# Substitutions in a minibinder against a Kosakonia Rhs protein

The target was the type IV secretion protein Rhs from Kosakonia.

Target sequence: MTLSEEVKKKITDHYGTEVIVEDWGYIVDDLSKSFRWSGSKIQWSTVSGHEFRKLDGRYGDWLMQINAFISGGAASDAINTNGLFYYVNDSSLDFAVLMETSQFYSFLDYVINSIPQHHYFTDEKKRWCLVISSEGYIDFGYSNKNL

Starting binder sequence: QKTKLQRLLLFFRIAIENGEEPSVDDARSAVYALEAAGHPLYDEISEEYEEYASENPDDPEVLARIQEIFRRIMAIVEAE

Predicted complex (target, then binder):
């Protein structure tokens, strides 16, 4: 059983099978149209309303800082605007997640503690993106492009 | 129709389309994608990667070897 299959099982056991997006490639395609990219990463210097923070300390100290960043900035309002968010991992999962914002912080806790690499959160129209990198950066901002 | 490995590497397709040199992070992510896909070449490629992953990435020869590992994984993706 791969990591992706294990994680999918844990997510479905806790949140239900309906949160899984099996054919998830369109989410990345839409992100590639909504933001400018440098290599495989969003070019944050071009992102409207860009907020960022370098996460300090050991991995176990990150979740509190991430929660403070989200609640203390524009991300919390953006996440709550449509009632739903998408989650995509950049290399570790062969599926995406679509979930109600009421479960966002519970899900964030799980992915930050359980899944490596980069975590992308966005809405249906890809109007905003929140990224937490394995290198310890958190970035948030709005698309300059209309889809 | 995309293979499992191709789906796991969608973000890195963007990097290739931009013609940019892969980073150390890109290579690590591609090795993780091999593991997540359960790819038969994972053990061989990860062993080679680990040989260089502990060395100084500021050394241009170490960086070049790590970049070549990334390109090898992407060549596997193109062949599949």
């Amino acid at each position: 059983m791969t990591l992706s299959e294990e994680v999918k099982k844990k997510i479905t056991d806790h949140y239900g099978t309906e949160v899984i997006v099996e054919d998830w490639g369109y989410i990345v395609d839409d992100l590639s149209k909504s933001f400018r990219w440098s290599g495989s990463k969003i070019q944050w210097s071009t992102v409207s309303g860009h907020e960022f923070r370098k996460l300090d300390g050991r991995y176990g100290d990150w979740l509190m800082q991430i929660n403070a960043f989200i609640s203390g900035g524009a991300a919390s309002d953006a996440i709550n605007t449509n009632g739903l968010f998408y989650y995509v991992n950049d290399s570790s999962l062969d599926f995406a997640v679509l979930m109600e914002t009421s479960q966002f912080y519970s899900f964030l806790d799980y992915v930050i503690n359980s899944i490596p690499q980069h975590h992308y959160f966005t809405d249906e129209k890809k109007r905003w993106c929140l990224v937490i990198s394995s290198e310890g950066y958190i970035d948030f901002g709005y698309s300059n492009k209309n889809l | 129709q995309k293979t499992k490995l191709q789906r796991l590497l969608l973000f890195f397709r963007i990097a290739i389309e931009n013609g940019e040199e892969p980073s150390v992070d890109d290579a690590r992510s591609a090795v993780y994608a091999l593991e997540a896909a359960g790819h038969p070449l994972y053990d061989e490629i990860s062993e080679e990667y680990e040989e260089y992953a502990s060395e100084n990435p500021d050394d241009p020869e170490v960086l070049a070897r790590i970049q070549e590992i990334f390109r090898r994984i992407m060549a596997i993706v193109e062949a599949e």

All structures and effects described here were computed by a predictive model, not measured, and real binding may differ.

## Asp25 to Ile

Changing the binder's Asp25 to Ile, in helix 2, gave a predicted loss of affinity. The aspartate had formed a salt bridge with target Lys41 and a hydrogen bond to target His118, despite lying near the like-charged target Glu135. Isoleucine can make neither bond, which may explain why the variant could not be placed reliably. The starting design remained the current lead.

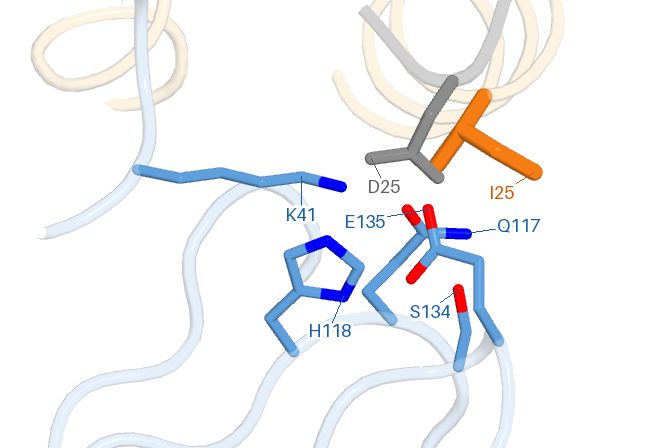
Asp25 to Ile, with the old side chain in gray, the new one in orange, and target residues including Lys41, His118 and Glu135 in blue. Only one of the repeated predictions is pictured each time, with dashes for its possible hydrogen bonds; the discussion ignores those that don't recur across predictions.

## Leu8 to Gln

Leu8 to Gln, in binder helix 1, left predicted affinity about the same and was not kept. Glutamine rested against target Leu93 and Asp94, as leucine had, and added a hydrogen bond to the backbone of target Ser91. Binder Ala15 meanwhile lost contact with target Ser40, possibly offsetting the new bond.

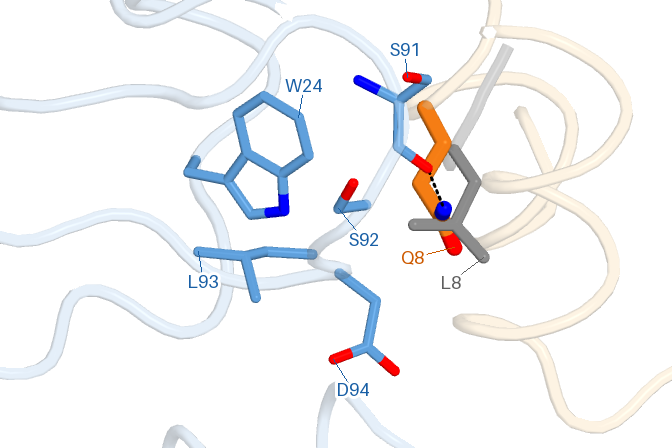
Leu8 to Gln beside target Ser91, Leu93 and Asp94.

## Asp26 to His

The predicted effect of Asp26 to His, in binder helix 2, was negative. Aspartate had hydrogen-bonded to target Ser40, whereas the histidine variant had no well-defined binding mode. A compact carboxylate probably suited that serine better than a bulkier ring.

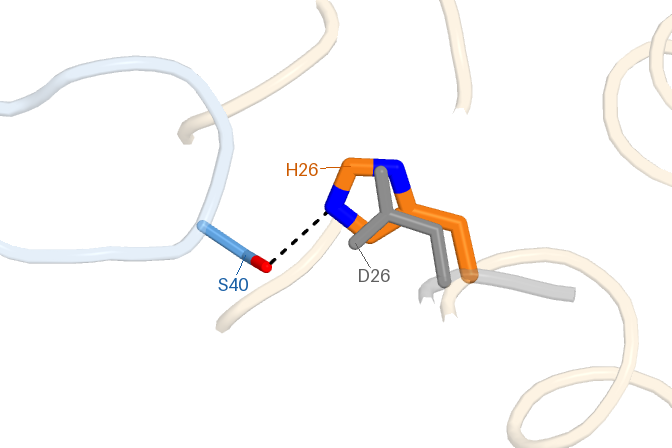
Asp26 to His with target Ser40.

## Leu8 to Glu, Phe11 to Tyr and Ala36 to Leu

Together, Leu8 to Glu, Phe11 to Tyr and Ala36 to Leu were predicted to diminish binding greatly. In the current lead, Phe11 of helix 1 nestled among target Val28, Trp37, Val88, Asp90 and Tyr120, while Ala36 of helix 2 met target Ser92. The variant's placement was uncertain. A hydroxyl in the largely hydrophobic pocket, or a new negative charge beside target Asp94, could have been costly, but no substitution was isolated.

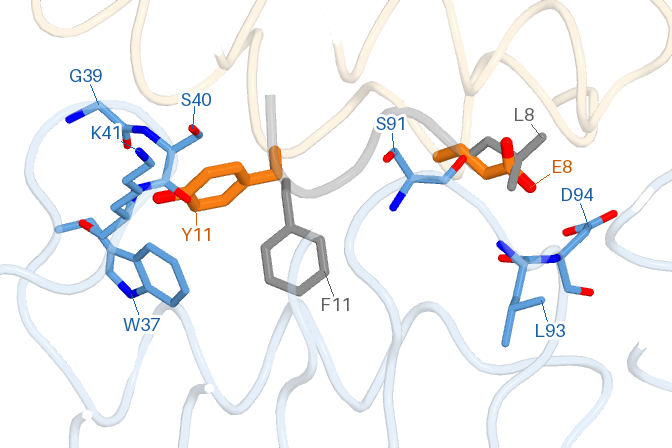
Phe11 to Tyr and Leu8 to Glu, overlaid on the earlier design's pose, with target Trp37, Ser40, Leu93 and Asp94.

## Ser29 to Tyr

Predicted affinity was lower after the substitution of Ser29 to Tyr in binder helix 2. The serine had hydrogen-bonded to target Gln117, and no dependable complex emerged with tyrosine. Although both carry a hydroxyl, tyrosine holds it much farther from the backbone, on a ring that may not have fitted.

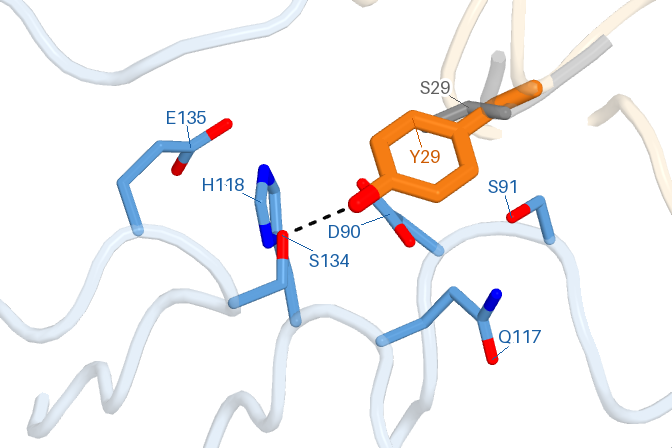
Ser29 to Tyr among target Asp90, Ser91, Gln117 and His118.

## Phe11 to Pro

Phe11 to Pro in the binder brought a large predicted loss. It removed the ring from the pocket around target Trp37, Val88 and Tyr120, and left the binder's position unresolved. Proline also lacks the backbone amide hydrogen that a helix uses, so both an emptied pocket and a distorted helix 1 may have contributed.

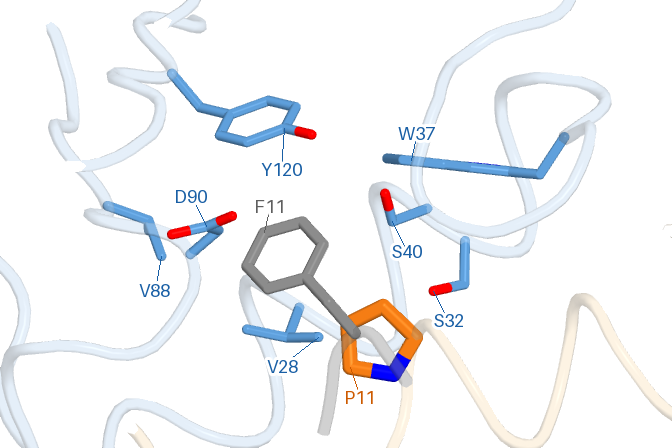
Phe11 to Pro with target Val28, Trp37, Val88 and Tyr120.

## Arg7 to Lys, Ile14 to Phe and Asp25 to Phe

A variant combining Arg7 to Lys, Ile14 to Phe and Asp25 to Phe was expected to reduce affinity. On binder helix 1, Arg7 had paired with target Asp94, and Ile14 had lain against target Ser32 and Trp37. The new contacts could not be assigned. Losing the bonds from Asp25 to target Lys41 and His118 was a plausible cause, as with isoleucine, though the other substitutions may have shared in it.

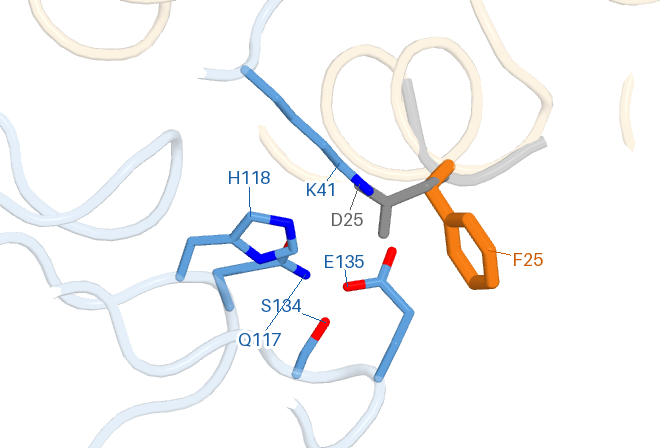
Asp25 to Phe near target Lys41, His118 and Glu135.

## Lys4 to Glu

Lys4 to Glu, early in binder helix 1, had a negative predicted effect. Lysine had formed a salt bridge with target Glu5 and touched target Asp94. The variant found no convincing orientation, plausibly because reversing the charge turned attraction to these acidic residues into repulsion.

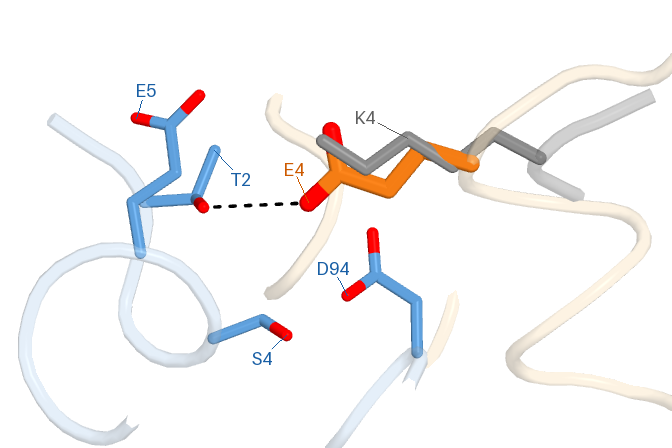
Lys4 to Glu beside target Thr2, Glu5 and Asp94.

## Ala33 to Lys

Ala33 to Lys, in binder helix 2, was predicted to diminish binding. Alanine had only grazed target Ser91, so there was little contact to lose, yet the lysine variant could not be positioned with confidence. The space may have been too tight for a long, charged side chain.

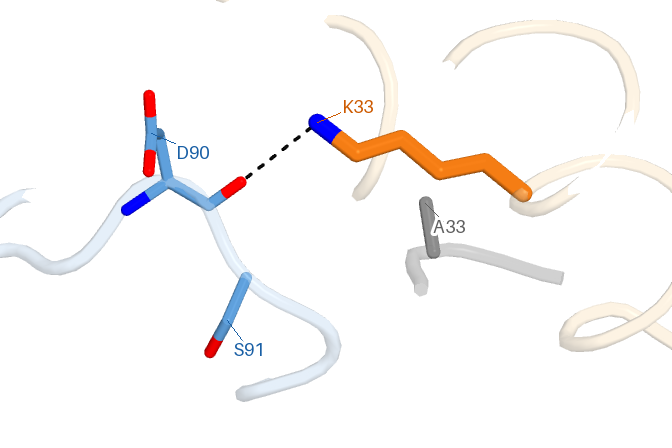
Ala33 to Lys with target Asp90 and Ser91.

## Phe12 to Leu

Phe12 to Leu, in binder helix 1, gave a predicted gain and became part of the current lead. Phenylalanine had pressed against target Ser40, which leucine scarcely reached. Binder Lys4 also lost its salt bridge with target Glu5, and binder Asp25 stopped packing against target Glu135. These contact changes did not clearly explain the gain.

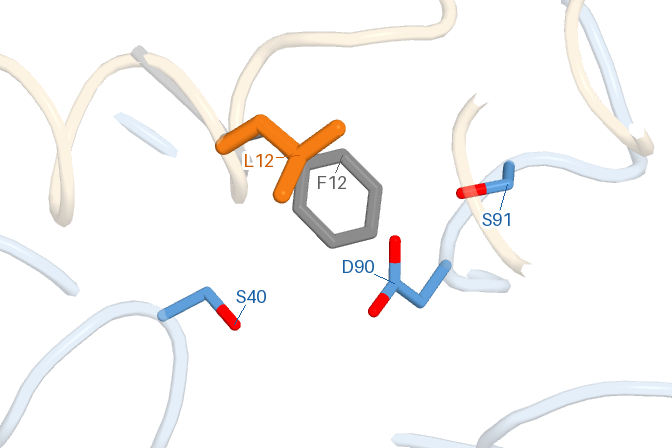
Phe12 to Leu near target Ser40, Asp90 and Ser91.

## Phe11 to Ser, Ile14 to Phe and Asp26 to Glu

With Phe11 to Ser, Ile14 to Phe and Asp26 to Glu, the binder's predicted affinity was far lower, and its binding mode was unclear. Phe11 and Ile14 had both contacted target Trp37, while binder Asp26 had bonded to target Ser40. Small, polar serine probably left the hydrophobic pocket unfilled, but its effect could not be separated from those of the enlarged side chains.

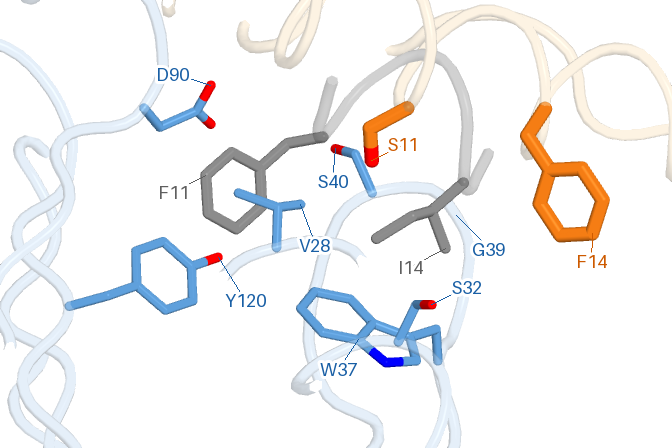
Phe11 to Ser and Ile14 to Phe, overlaid on the earlier design's pose, with target Val28, Ser32, Trp37 and Tyr120.

## Leu8 to Tyr, Ser29 to Leu and Ala33 to Gln

The predicted effect of Leu8 to Tyr, Ser29 to Leu and Ala33 to Gln was strongly negative. Binder Ser29 had hydrogen-bonded to target Gln117 and, through its backbone, to target Ser91. Binder Leu8 and Ala33 bordered the target loop running from Ser91 to Asp94. No reliable complex was obtained, perhaps because the added bulk crowded this loop while the serine hydroxyl was lost.

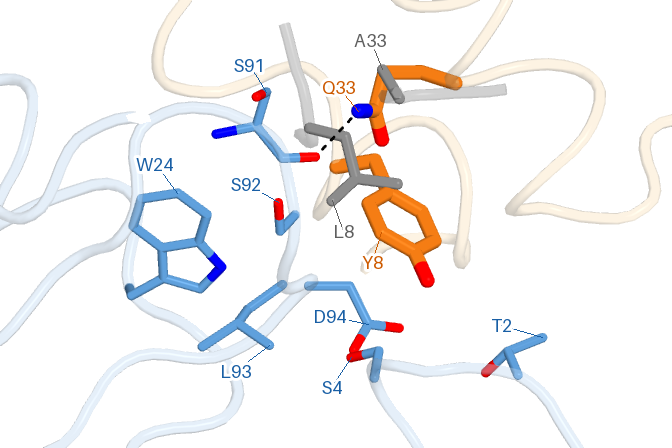
Leu8 to Tyr and Ala33 to Gln along target Ser91, Ser92, Leu93 and Asp94.

## Ala33 to Val

Ala33 to Val made little difference to predicted binding, and the current lead kept alanine. Valine made fuller contact with target Ser91, while binder Ser29 traded its backbone hydrogen bond to that residue for a hydrogen bond to target Asp90. A small increase in size thus appeared tolerable.

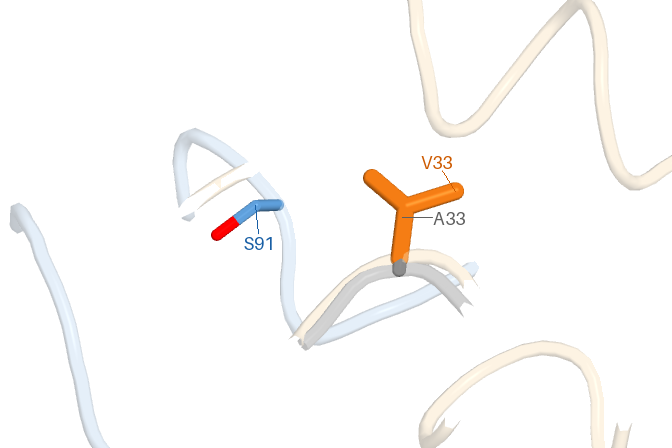
Ala33 to Val beside target Ser91.

## Leu10 to Val, Phe11 to Leu and Tyr32 to Leu

A large predicted loss followed Leu10 to Val, Phe11 to Leu and Tyr32 to Leu. Binder Leu10 had covered target Trp24, Gly25 and Val28, binder Phe11 had filled its pocket, and Tyr32 on helix 2 had leaned on target Pro116 and Gln117. The variant had no settled placement. Every replacement was hydrophobic but smaller, suggesting that size and shape mattered at one or more of these sites.

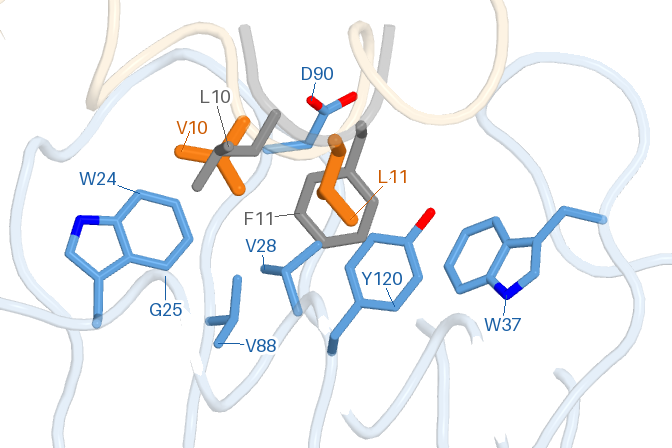
Phe11 to Leu and Leu10 to Val with target Trp24, Val28, Trp37 and Tyr120.

## Lys2 to Arg

Lys2 to Arg, in the binder's N-terminal loop, was expected to enhance affinity and joined Leu12 in the current lead. Lysine had made no lasting target contact, whereas arginine formed a salt bridge with target Asp29. Since the charge was unchanged, the longer reach and broader hydrogen-bonding group of arginine probably made the difference.

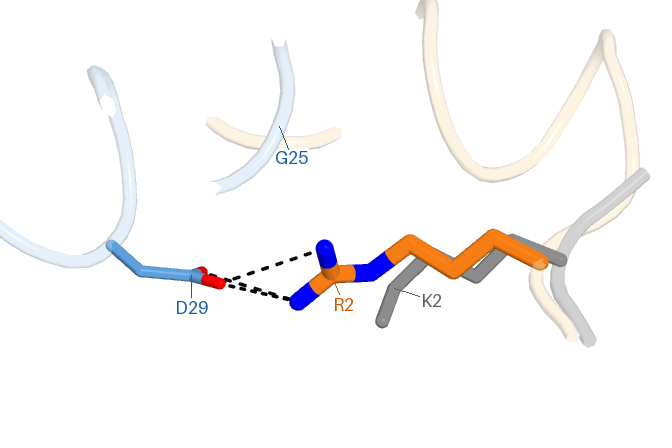
Lys2 to Arg near target Gly25 and Asp29.

## Leu8 to Tyr, Glu20 to Leu and Tyr32 to Ser

Combining Leu8 to Tyr, Glu20 to Leu and Tyr32 to Ser was expected to reduce affinity sharply. Glu20, in a binder loop, had touched target Ser38 and hydrogen-bonded to the backbone of target Gly39. A leucine side chain cannot make that bond, serine would cover little of target Pro116 and Gln117, and tyrosine might crowd target Leu93. With the variant's orientation in doubt, none could be singled out.

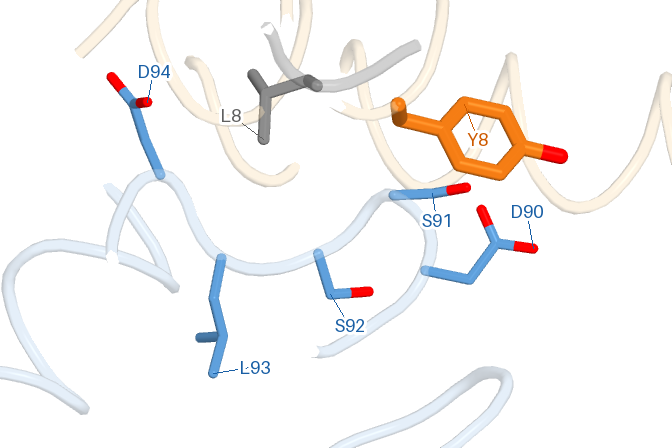
Leu8 to Tyr, overlaid on the earlier design's pose, with target Ser91, Leu93 and Asp94.

## Leu8 to His, Glu55 to Gln and Ile73 to Val

Leu8 to His, Glu55 to Gln and Ile73 to Val were together predicted to boost binding, and all entered the current lead. Histidine preserved the packing against target Leu93 and Asp94 and added hydrogen bonds to the backbone of target Ser91 and Leu93. Binder positions 55, in a loop, and 73, in helix 4, had no persistent target contact before or after.

Elsewhere, binder Arg2 switched from target Asp29 to Asp23, and binder Lys4 gained contact with target Thr2 and a salt bridge with target Asp94. Binder Arg7 and Leu10 lost their packing against target Trp24 and Val28, respectively. Histidine offered a plausible explanation for the gain but was not tested alone, and glutamine's earlier backbone bond had brought no net benefit.

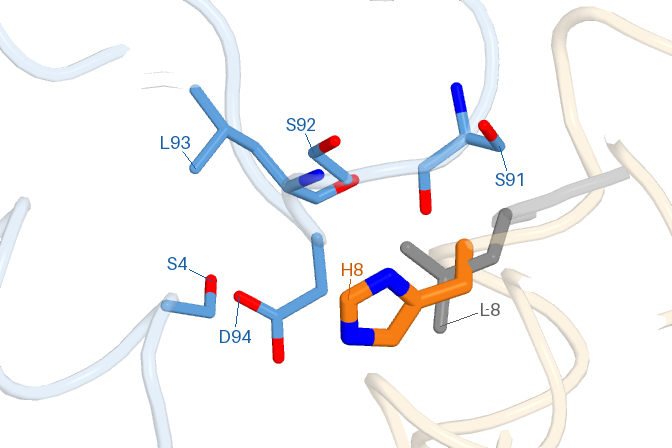
Leu8 to His beside target Ser91, Ser92, Leu93 and Asp94.

## Leu10 to Phe

Predicted affinity was lower with Leu10 to Phe, in binder helix 1, so leucine stayed. Both side chains lay against target Trp24 and Gly25. The variant even added hydrogen bonds from the backbone of binder Arg7 to target Trp24 and from binder Glu20 to the backbone of target Gly39, and binder Phe11 reached target Ser40. The contacts did not account for the loss.

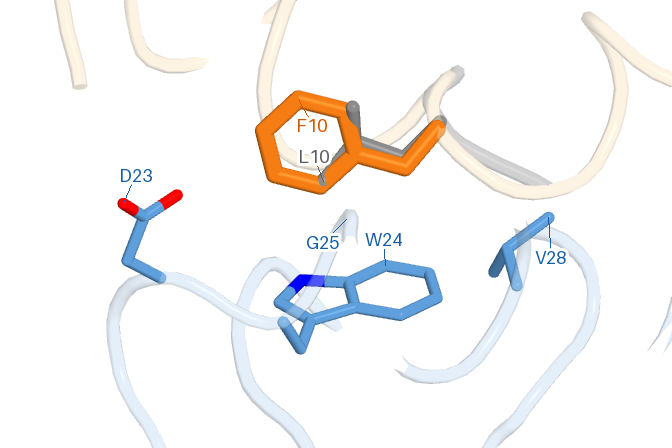
Leu10 to Phe with target Trp24, Gly25 and Val28.

## Ala33 to Tyr

The binder substitution Ala33 to Tyr produced a large predicted loss and was dropped. Alanine had just brushed target Ser91, and tyrosine left the complex poorly defined. Since valine was tolerated and lysine was not, limited room beside the target loop was the simplest inference.

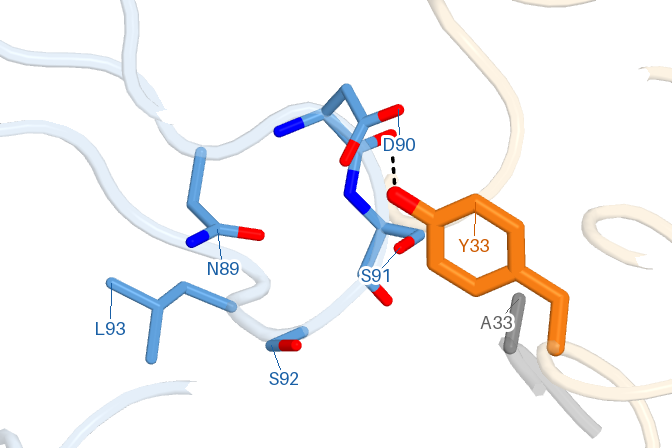
Ala33 to Tyr near target Asp90, Ser91 and Ser92.

## The resulting design

The best design carried Lys2 to Arg, Leu8 to His, Phe12 to Leu, Glu55 to Gln and Ile73 to Val. Its predicted affinity was far higher than that of the starting binder, and its interface was modelled with confidence.

Final binder sequence: QRTKLQRHLLFLRIAIENGEEPSVDDARSAVYALEAAGHPLYDEISEEYEEYASQNPDDPEVLARIQEIFRRVMAIVEAE

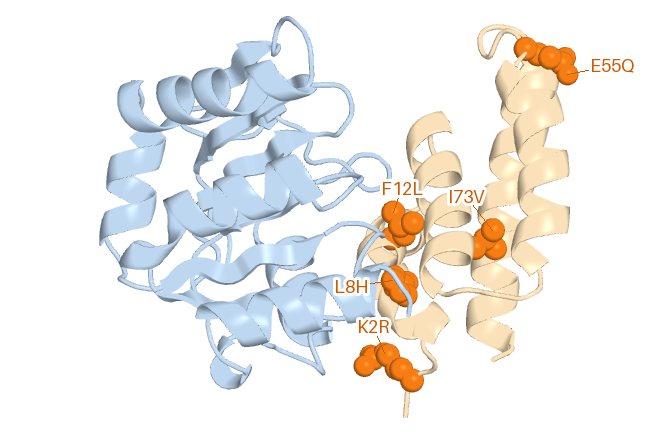
The whole final complex, with the target in pale blue, the binder in pale orange, and side chains that differ from the start as orange spheres.

## What this target wants from a binder

On helix 1, the predictions favored Phe11 in the pocket lined by target Trp37, Val88 and Tyr120, flanked by binder Leu10 and Ile14. Every variant that replaced Phe11 suffered a large predicted loss, although only proline was tried alone. Leucine was preferred to phenylalanine at binder positions 10 and 12. Positive charge suited the N-terminal end, where binder Arg2 paired with target Asp23, and binder Lys4 and Arg7 with target Asp94. Binder His8, favored as part of a combination, both packed against the target loop and bonded to its backbone.

On helix 2, the predictions favored short polar side chains: binder Asp25 for target Lys41 and His118, binder Asp26 for target Ser40, and binder Ser29 for target Asp90 and Gln117. Binder Tyr32, changed only in combinations, covered target Pro116, and binder position 33 accepted alanine or valine. The predictions argued against negative charge at position 4, proline at 11, long or bulky residues at 33, and hydrophobic or aromatic replacements for the hydrogen-bonding residues at 25, 26 and 29.